Editing a minibinder against a DUF6876 protein

The target is the DUF6876 domain-containing protein from Merismopedia glauca CCAP 1448/3.

Target sequence: MHITQGIKHLASDRHCYWLIDAIRSYQPQLRKKQDLVEFQLWELTVDLDKSTAVLTCKADKNEPPSVEQHIEFTDYPEKTAKFYVCDDVLMLPEEY

Starting binder sequence: NRLDKVFKIGDFTVYIYTMEDYPDESGRNMQAVAILFPDGTILELLPGVSSAILFDDEGKVVYEIKIKNEGPKVKEVEIEEFN

Backbone model:
């Protein structure tokens, strides 16, 4: 999996390389489905008061999740984060 | 990172390791889980994870991984494969 310059800057600024590594590690399983090779919508939703989160991956915003990960402790500093993986490239939505 | 424990659940291999530079609020380093799948690929779960679920095209569960944490430490790991 390749990452864009915007992802490199975000990961450095937010100290979130662990999130990028997790997304990368799912790719061997997700590549079994052609729709997920072409497009993945990754979303991290954070409850900042409880320090909990849910990470999801979808083939389309209207599809059910292909991955759902519940995190009972995270220090991610924002309520939401969205990423795309398109043809093995992790990017910000604005880079699409 | 420091490997703490390795064991098998069926055809999966589970690695529990300490993240050397990822302390919790009390200064203790978090543990994380990596899983070697039967196909030889490795899944790296986020620190603090309690569950991870992979679904098929029809929205049915294919793999479910459950982790019991005690503070920064991983206490139990369960893996279920659905067919």
């Amino acid at each position: 999996m390749h990452i864009t310059q915007g992802i490199k800057h975000l990961a450095s600024d937010r100290h979130c390389y662990w999130l990028i590594d997790a997304i990368r590690s799912y790719q061997p399983q997700l590549r079994k489905k052609q729709d997920l090779v072409e497009f993945q919508l990754w979303e991290l939703t954070v409850d900042l008061d409880k320090s909990t989160a849910v990470l999801t991956c979808k083939a389309d915003k209207n599809e059910p999740p292909s991955v759902e990960q519940h995190i009972e402790f995270t220090d991610y500093p924002e309520k939401t984060a969205k990423f795309y993986v398109c043809d093995d490239v992790l990017m910000l939505p604005e880079e699409y | 990172n420091r490997l703490d424990k390795v064991f098998k659940i069926g055809d999966f291999t589970v690695y529990i390791y300490t993240m050397e530079d990822y302390p919790d609020e009390s200064g203790r380093n978090m543990q994380a889980v990596a899983i070697l799948f039967p196909d030889g690929t490795i899944l790296e779960l986020l620190p603090g994870v309690s569950s991870a679920i992979l679904f098929d095209d029809e929205g049915k569960v294919v793999y479910e991984i459950k982790i019991k944490n005690e503070g920064p430490k991983v206490k139990e790991v369960e893996i279920e494969e659905f067919n």

All structures and effects described here come from computation, and none has been measured experimentally.

Step 1. Problem: The starting binder is the first parent, the best design so far. Its strand residue E44 forms a salt bridge with target R24, lies near the like charge of target D21, and meets target S25 through packing and a backbone hydrogen bond. What does E44T do? Solution: Predicted binding is about the same, and the parent stays. Threonine keeps only the backbone bond. Losing the salt bridge may be offset by relief from charge repulsion, or both may matter little.

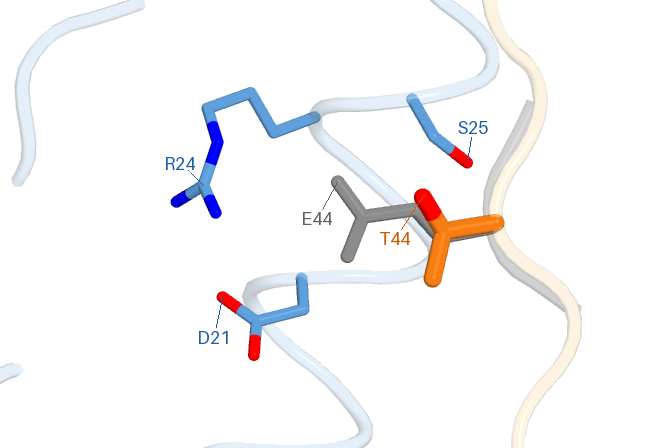
E44T beside target D21, R24 and S25, with the old side chain gray, the new one orange and target residues blue. In every panel, a dashed line is a polar contact in that particular model; a bond that most other predictions lack is treated as absent in the text.

Step 2. Problem: Binder L43, on the same strand, rests against target S25 and Y26. How does L43F fare? Solution: The modelled interface deteriorates sharply, so leucine stays. Phenylalanine touches target Y26 but loses S25, while binder F37 and L54 lose their packing against target Q29. The bulky ring probably fits poorly against this target helix.

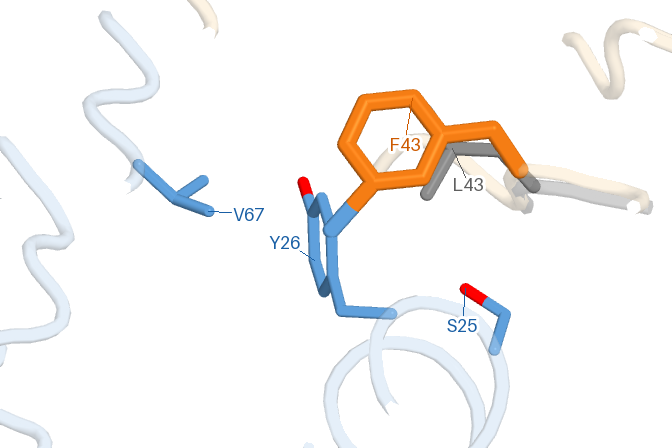
L43F with target S25, Y26 and V67.

Step 3. Problem: L43M puts a flexible, unbranched side chain in place of the leucine touching target S25 and Y26. What follows? Solution: Predicted binding is weaker, and the edit is dropped. Methionine retains only the contact with target Y26, which binder L54 no longer touches. Leucine's branched shape may help seat the neighboring residues.

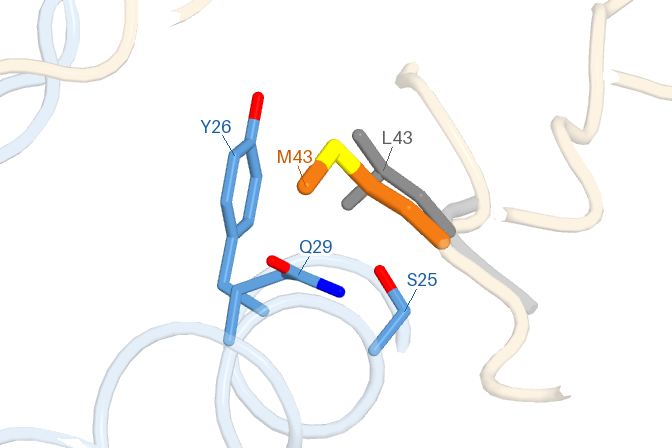
L43M with target S25, Y26 and Q29.

Step 4. Problem: Binder E44 pairs with target R24, sits near target D21 and contacts target S25. Does shortening it with E44D matter? Solution: Expected affinity hardly changes, and the parent is retained. Aspartate preserves the salt bridge and both contacts with target S25 while avoiding D21, suggesting that the nearby like charge costs little.

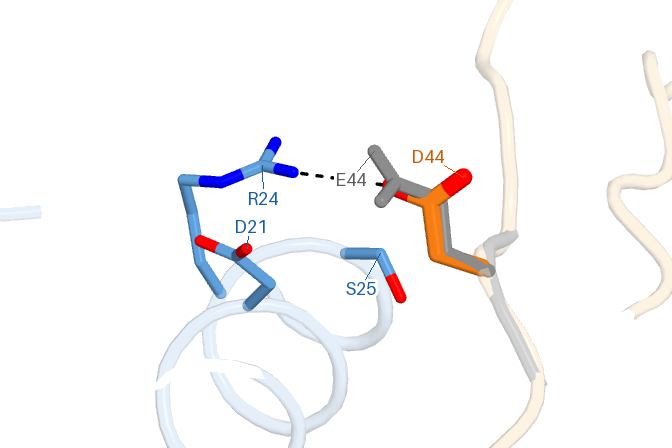
E44D with target D21, R24 and S25.

Step 5. Problem: Binder strand residue N69 hydrogen-bonds to target E72 and packs against it. What is the effect of N69H? Solution: The modelled interface improves, and this design becomes the parent. Histidine keeps the packing, though without the hydrogen bond in this model. Elsewhere, binder F55 gains contact with target V67 and E68, while binder E44 and A52 lose some packing. The gain may reflect better seating along the target strand, since the local contacts do not explain it.

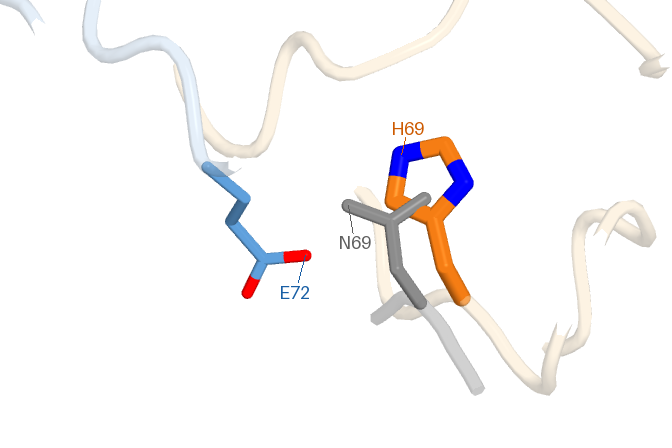
N69H with target E72.

Step 6. Problem: Binder loop residue G48 shares a backbone hydrogen bond with target E72. What happens when G48A adds a methyl group? Solution: The edit is computed to be roughly neutral and is not kept. Alanine preserves the bond and touches target F73, but binder M30 loses its own contact with that ring. One contact may simply replace the other.

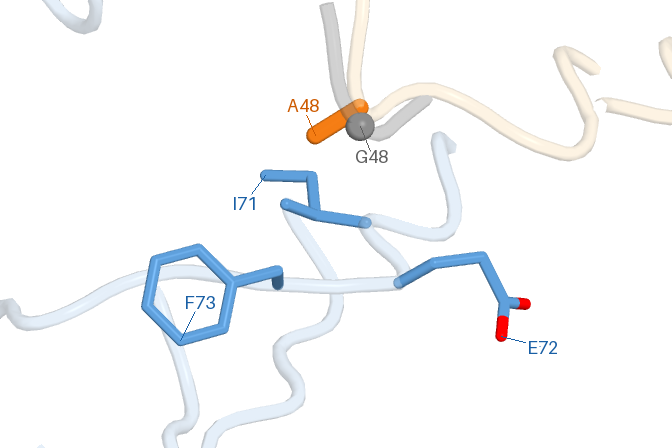
G48A with target I71, E72 and F73.

Step 7. Problem: Binder strand residue I42 only grazes target S25. How does I42H compare with the parent? Solution: Predicted binding is much weaker, so the parent stands. Histidine grazes the same residue, and the contacts leave the loss unexplained. A polar ring may support the binder's own strand less well than a branched hydrophobic side chain.

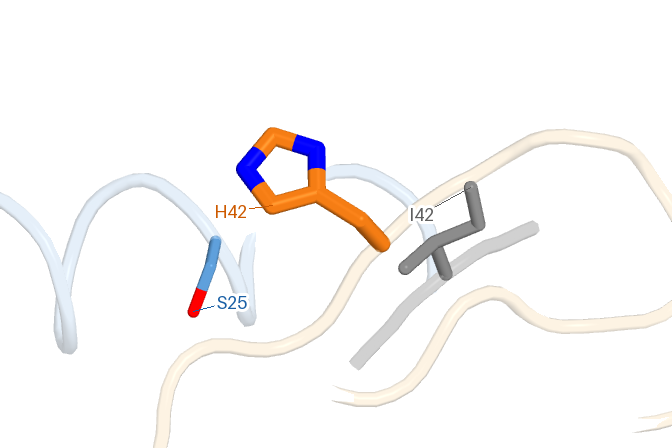
I42H with target S25.

Step 8. Problem: In the parent carrying N69H, binder L43 still lies against target S25 and Y26. What does L43M do here? Solution: It is expected to reduce affinity greatly and is discarded. Methionine trades target S25 for Q29, and binder L54 again loses target Y26. Every replacement at this position gives up the packing on target S25, which points to a need for leucine's shape.

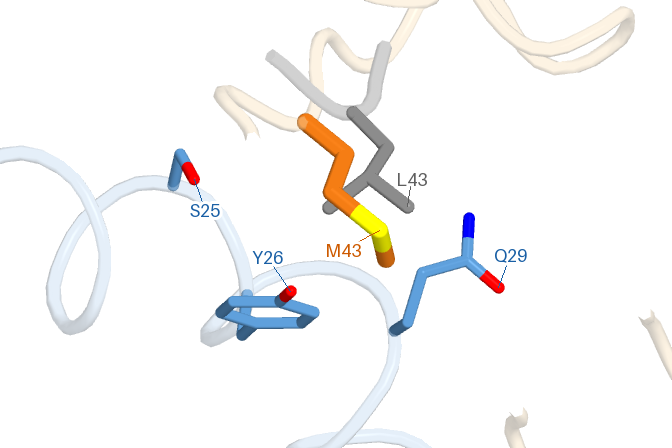
L43M with target S25, Y26 and Q29.

Step 9. Problem: Binder loop residue D56 makes marginal contact with target K33. What comes of D56E, which lengthens the side chain and keeps its charge? Solution: The edit is computed to be strongly unfavorable, and aspartate stays. Glutamate finds no stable partner on the target. Next door, binder F55 loses its backbone hydrogen bond to target K33 and its packing with target V67 and E68. Aspartate may hold the loop in a shape that positions this neighbor.

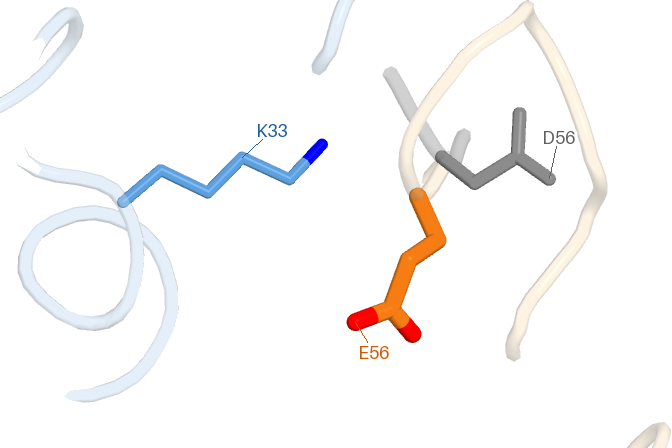
D56E with target K33.

Step 10. Problem: Binder strand residue Y63 just brushes target Q29. What results when Y63F removes its hydroxyl? Solution: The modelled interface deteriorates, and tyrosine is retained. Phenylalanine has no persistent target contact, and binder M30 loses target F73. The hydroxyl may play an indirect role, but the contacts do not show how.

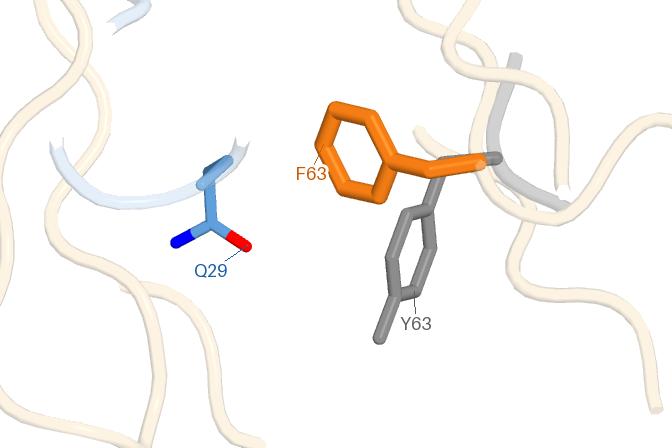
Y63F with target Q29.

Step 11. Problem: In the current parent, binder E44 holds target S25 only through a backbone hydrogen bond. How does E44Y fare? Solution: Weaker binding is predicted, so the edit is set aside. Tyrosine keeps the bond and packs against target S25, and binder L46 gains contacts. However, binder F55 loses its bond to target K33 and its contact with target V67. Accommodating the ring may shift the binder unfavorably.

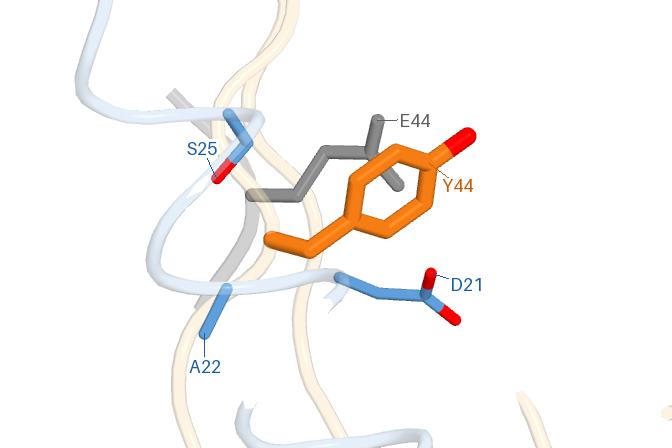
E44Y with target D21, A22 and S25.

Step 12. Problem: E44R reverses the charge of the same glutamate, whose backbone bonds to target S25. What is the result? Solution: This edit is expected to reduce affinity and is not adopted. Arginine keeps the bond and adds packing with target S25, with no other contact changes. Repulsion from target R24 is possible, although bulk would account for both arginine and tyrosine faring worse than the smaller replacements.

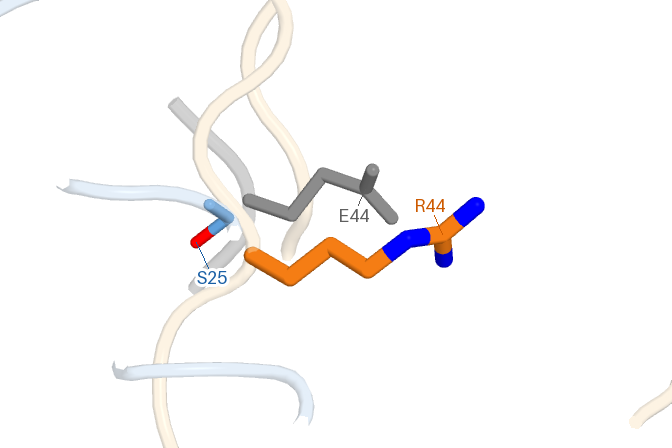
E44R with target S25.

Step 13. Problem: Binder strand residue T41 packs against target P28 and hydrogen-bonds to target Q29. What does T41F do? Solution: The modelled interface deteriorates markedly, leaving the parent in place. Phenylalanine still touches target P28 but cannot supply the side-chain hydrogen bond. Binder F37 also loses target Q29, and binder F55 loses its bond to target K33. In this parent, the ring seems unable to compensate for the lost hold on target Q29.

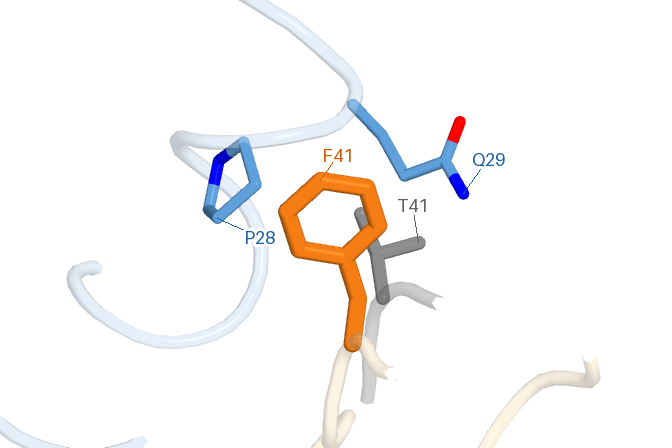
T41F with target P28 and Q29.

Step 14. Problem: Binder strand residue S51 pairs backbone to backbone with target H70. What follows from S51H? Solution: Predicted binding is far weaker, so serine stays. The backbone bond survives and the new ring packs against target H70, so the contacts offer no clear cause. Two adjacent histidine rings may be an awkward match in shape or polarity.

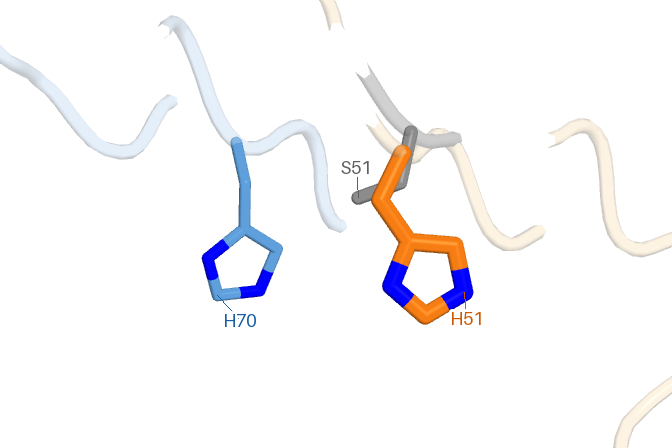
S51H with target H70.

Step 15. Problem: Binder loop residue G27 has no lasting contact with the target. What is the effect of G27L? Solution: Predicted binding is stronger, and the edit joins N69H in a new parent. Leucine packs against target W18. Binder Y22 gains hydrogen bonds to target D21 and the backbone of target Y17 and W18, although binder L54 loses target Q29. Covering the tryptophan with a hydrophobic side chain probably helps anchor the loop, and replacing glycine may also limit its flexibility.

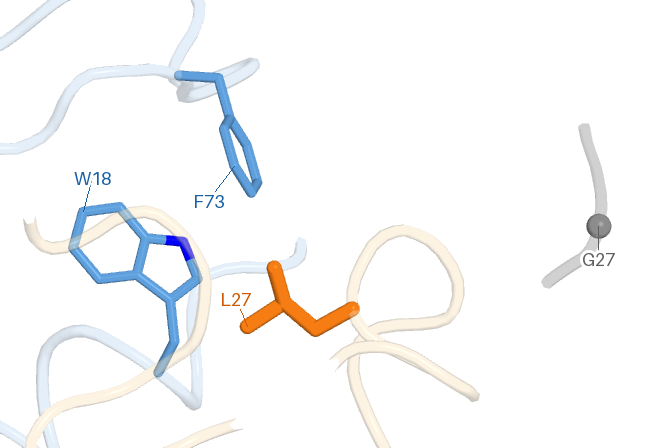
G27L with target W18 and F73, the old binder superimposed on the new pose.

Step 16. Problem: Binder strand residue S50 bonds to the backbone of target H70 through both its own backbone and its hydroxyl, and it touches target E72. How does S50V compare? Solution: The modelled interface is about as good as before, and the parent stays. Valine loses the hydroxyl bond, keeps the other contacts and adds packing with target H70, plausibly an even exchange.

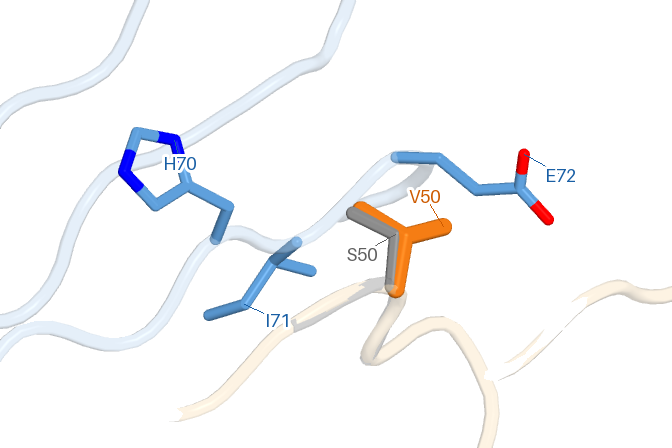
S50V with target H70, I71 and E72.

Step 17. Problem: With G27L in the parent, binder T41 still touches target P28 and hydrogen-bonds to target Q29. What does T41F do in this setting? Solution: Little change in affinity is expected, and threonine is kept. The ring now packs against both target P28 and Q29, perhaps offsetting the loss of the hydrogen bond and of binder F37's contact. The contrast with step 13 shows that an edit's computed effect can depend on its parent.

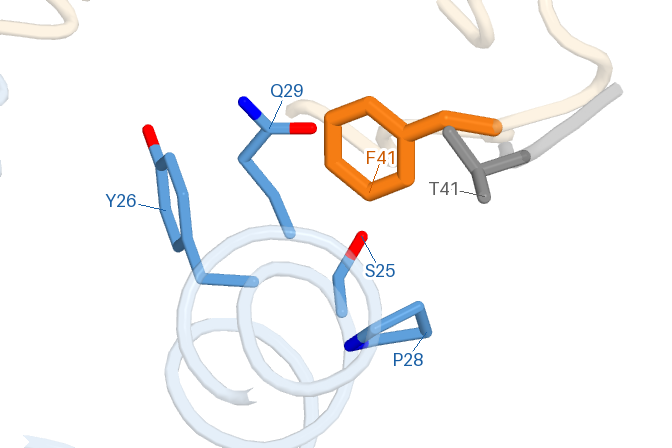
T41F with target S25, Y26, P28 and Q29.

Step 18. Problem: Binder I42 remains at the fringe of the interface, lightly touching target S25. What happens with I42V? Solution: Predicted binding is essentially unchanged, so the edit is not carried forward. Valine skims target S25 and P28, and binder L54 regains target Q29. Unlike histidine, valine preserves the branched, hydrophobic character that this strand position appears to prefer.

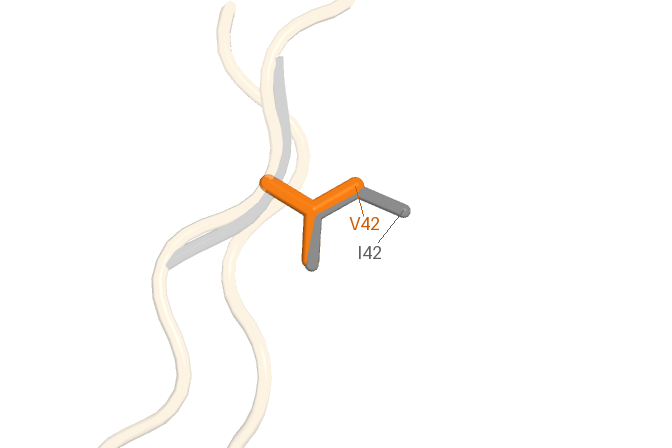
I42V, with no target residue near enough to be drawn.

Step 19. Problem: Binder S51 meets target H70 through backbone pairing alone. How does S51L fare? Solution: The edit is computed to be about neutral, and the parent is retained. Leucine keeps the pairing and packs against target H70, while binder S50 loses its hydroxyl bond to that residue, so the changes may cancel. Size alone seems not to explain the histidine result in step 14, though the parents differ.

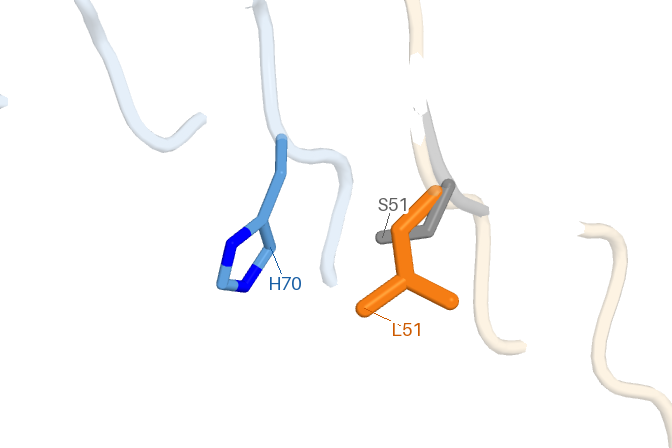
S51L with target H70.

The best design overall is the one from step 15, carrying G27L and N69H. Its predicted binding is much stronger than that of the starting binder, and its interface is modelled with confidence.

Final binder sequence: NRLDKVFKIGDFTVYIYTMEDYPDESLRNMQAVAILFPDGTILELLPGVSSAILFDDEGKVVYEIKIKHEGPKVKEVEIEEFN

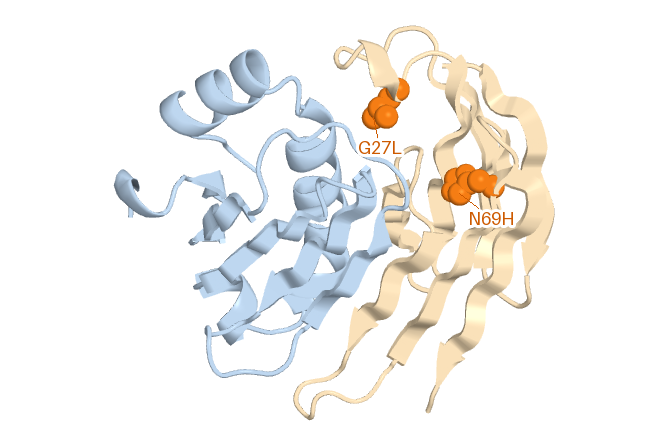
The whole final complex, with the target pale blue, the binder pale orange and side chains that differ from the start as orange spheres.

The predictions favor a binder that pairs its backbone with the target's, using binder G48, S50, S51, I53 and F55 against target E72, H70, E68 and S66. Rings suit the ends of this stretch: binder F55 covers target P65 through E68, and binder H69 packs against target E72, also hydrogen-bonding to it in the final model.

Around target W18, the models favor hydrophobic cover from binder L27, L46 and Y22, supported by hydrogen bonds from binder Y22 and D24 to the target backbone. Against target S25 and Y26, leucine is the best residue tried at binder position 43. Binder T41 supplies a hydrogen bond to target Q29, and the acidic binder residues D39 and D57 pair with target K32 and K33, although those salt bridges are not tested by any edit.

On the binder, the predictions argue against phenylalanine or methionine at 43, tyrosine or arginine at 44, and histidine at 42 or 51, while phenylalanine at 41 is neutral at best. They also favor care at binder positions that scarcely reach the target, keeping a branched hydrophobic side chain at 42, aspartate at 56 and tyrosine at 63.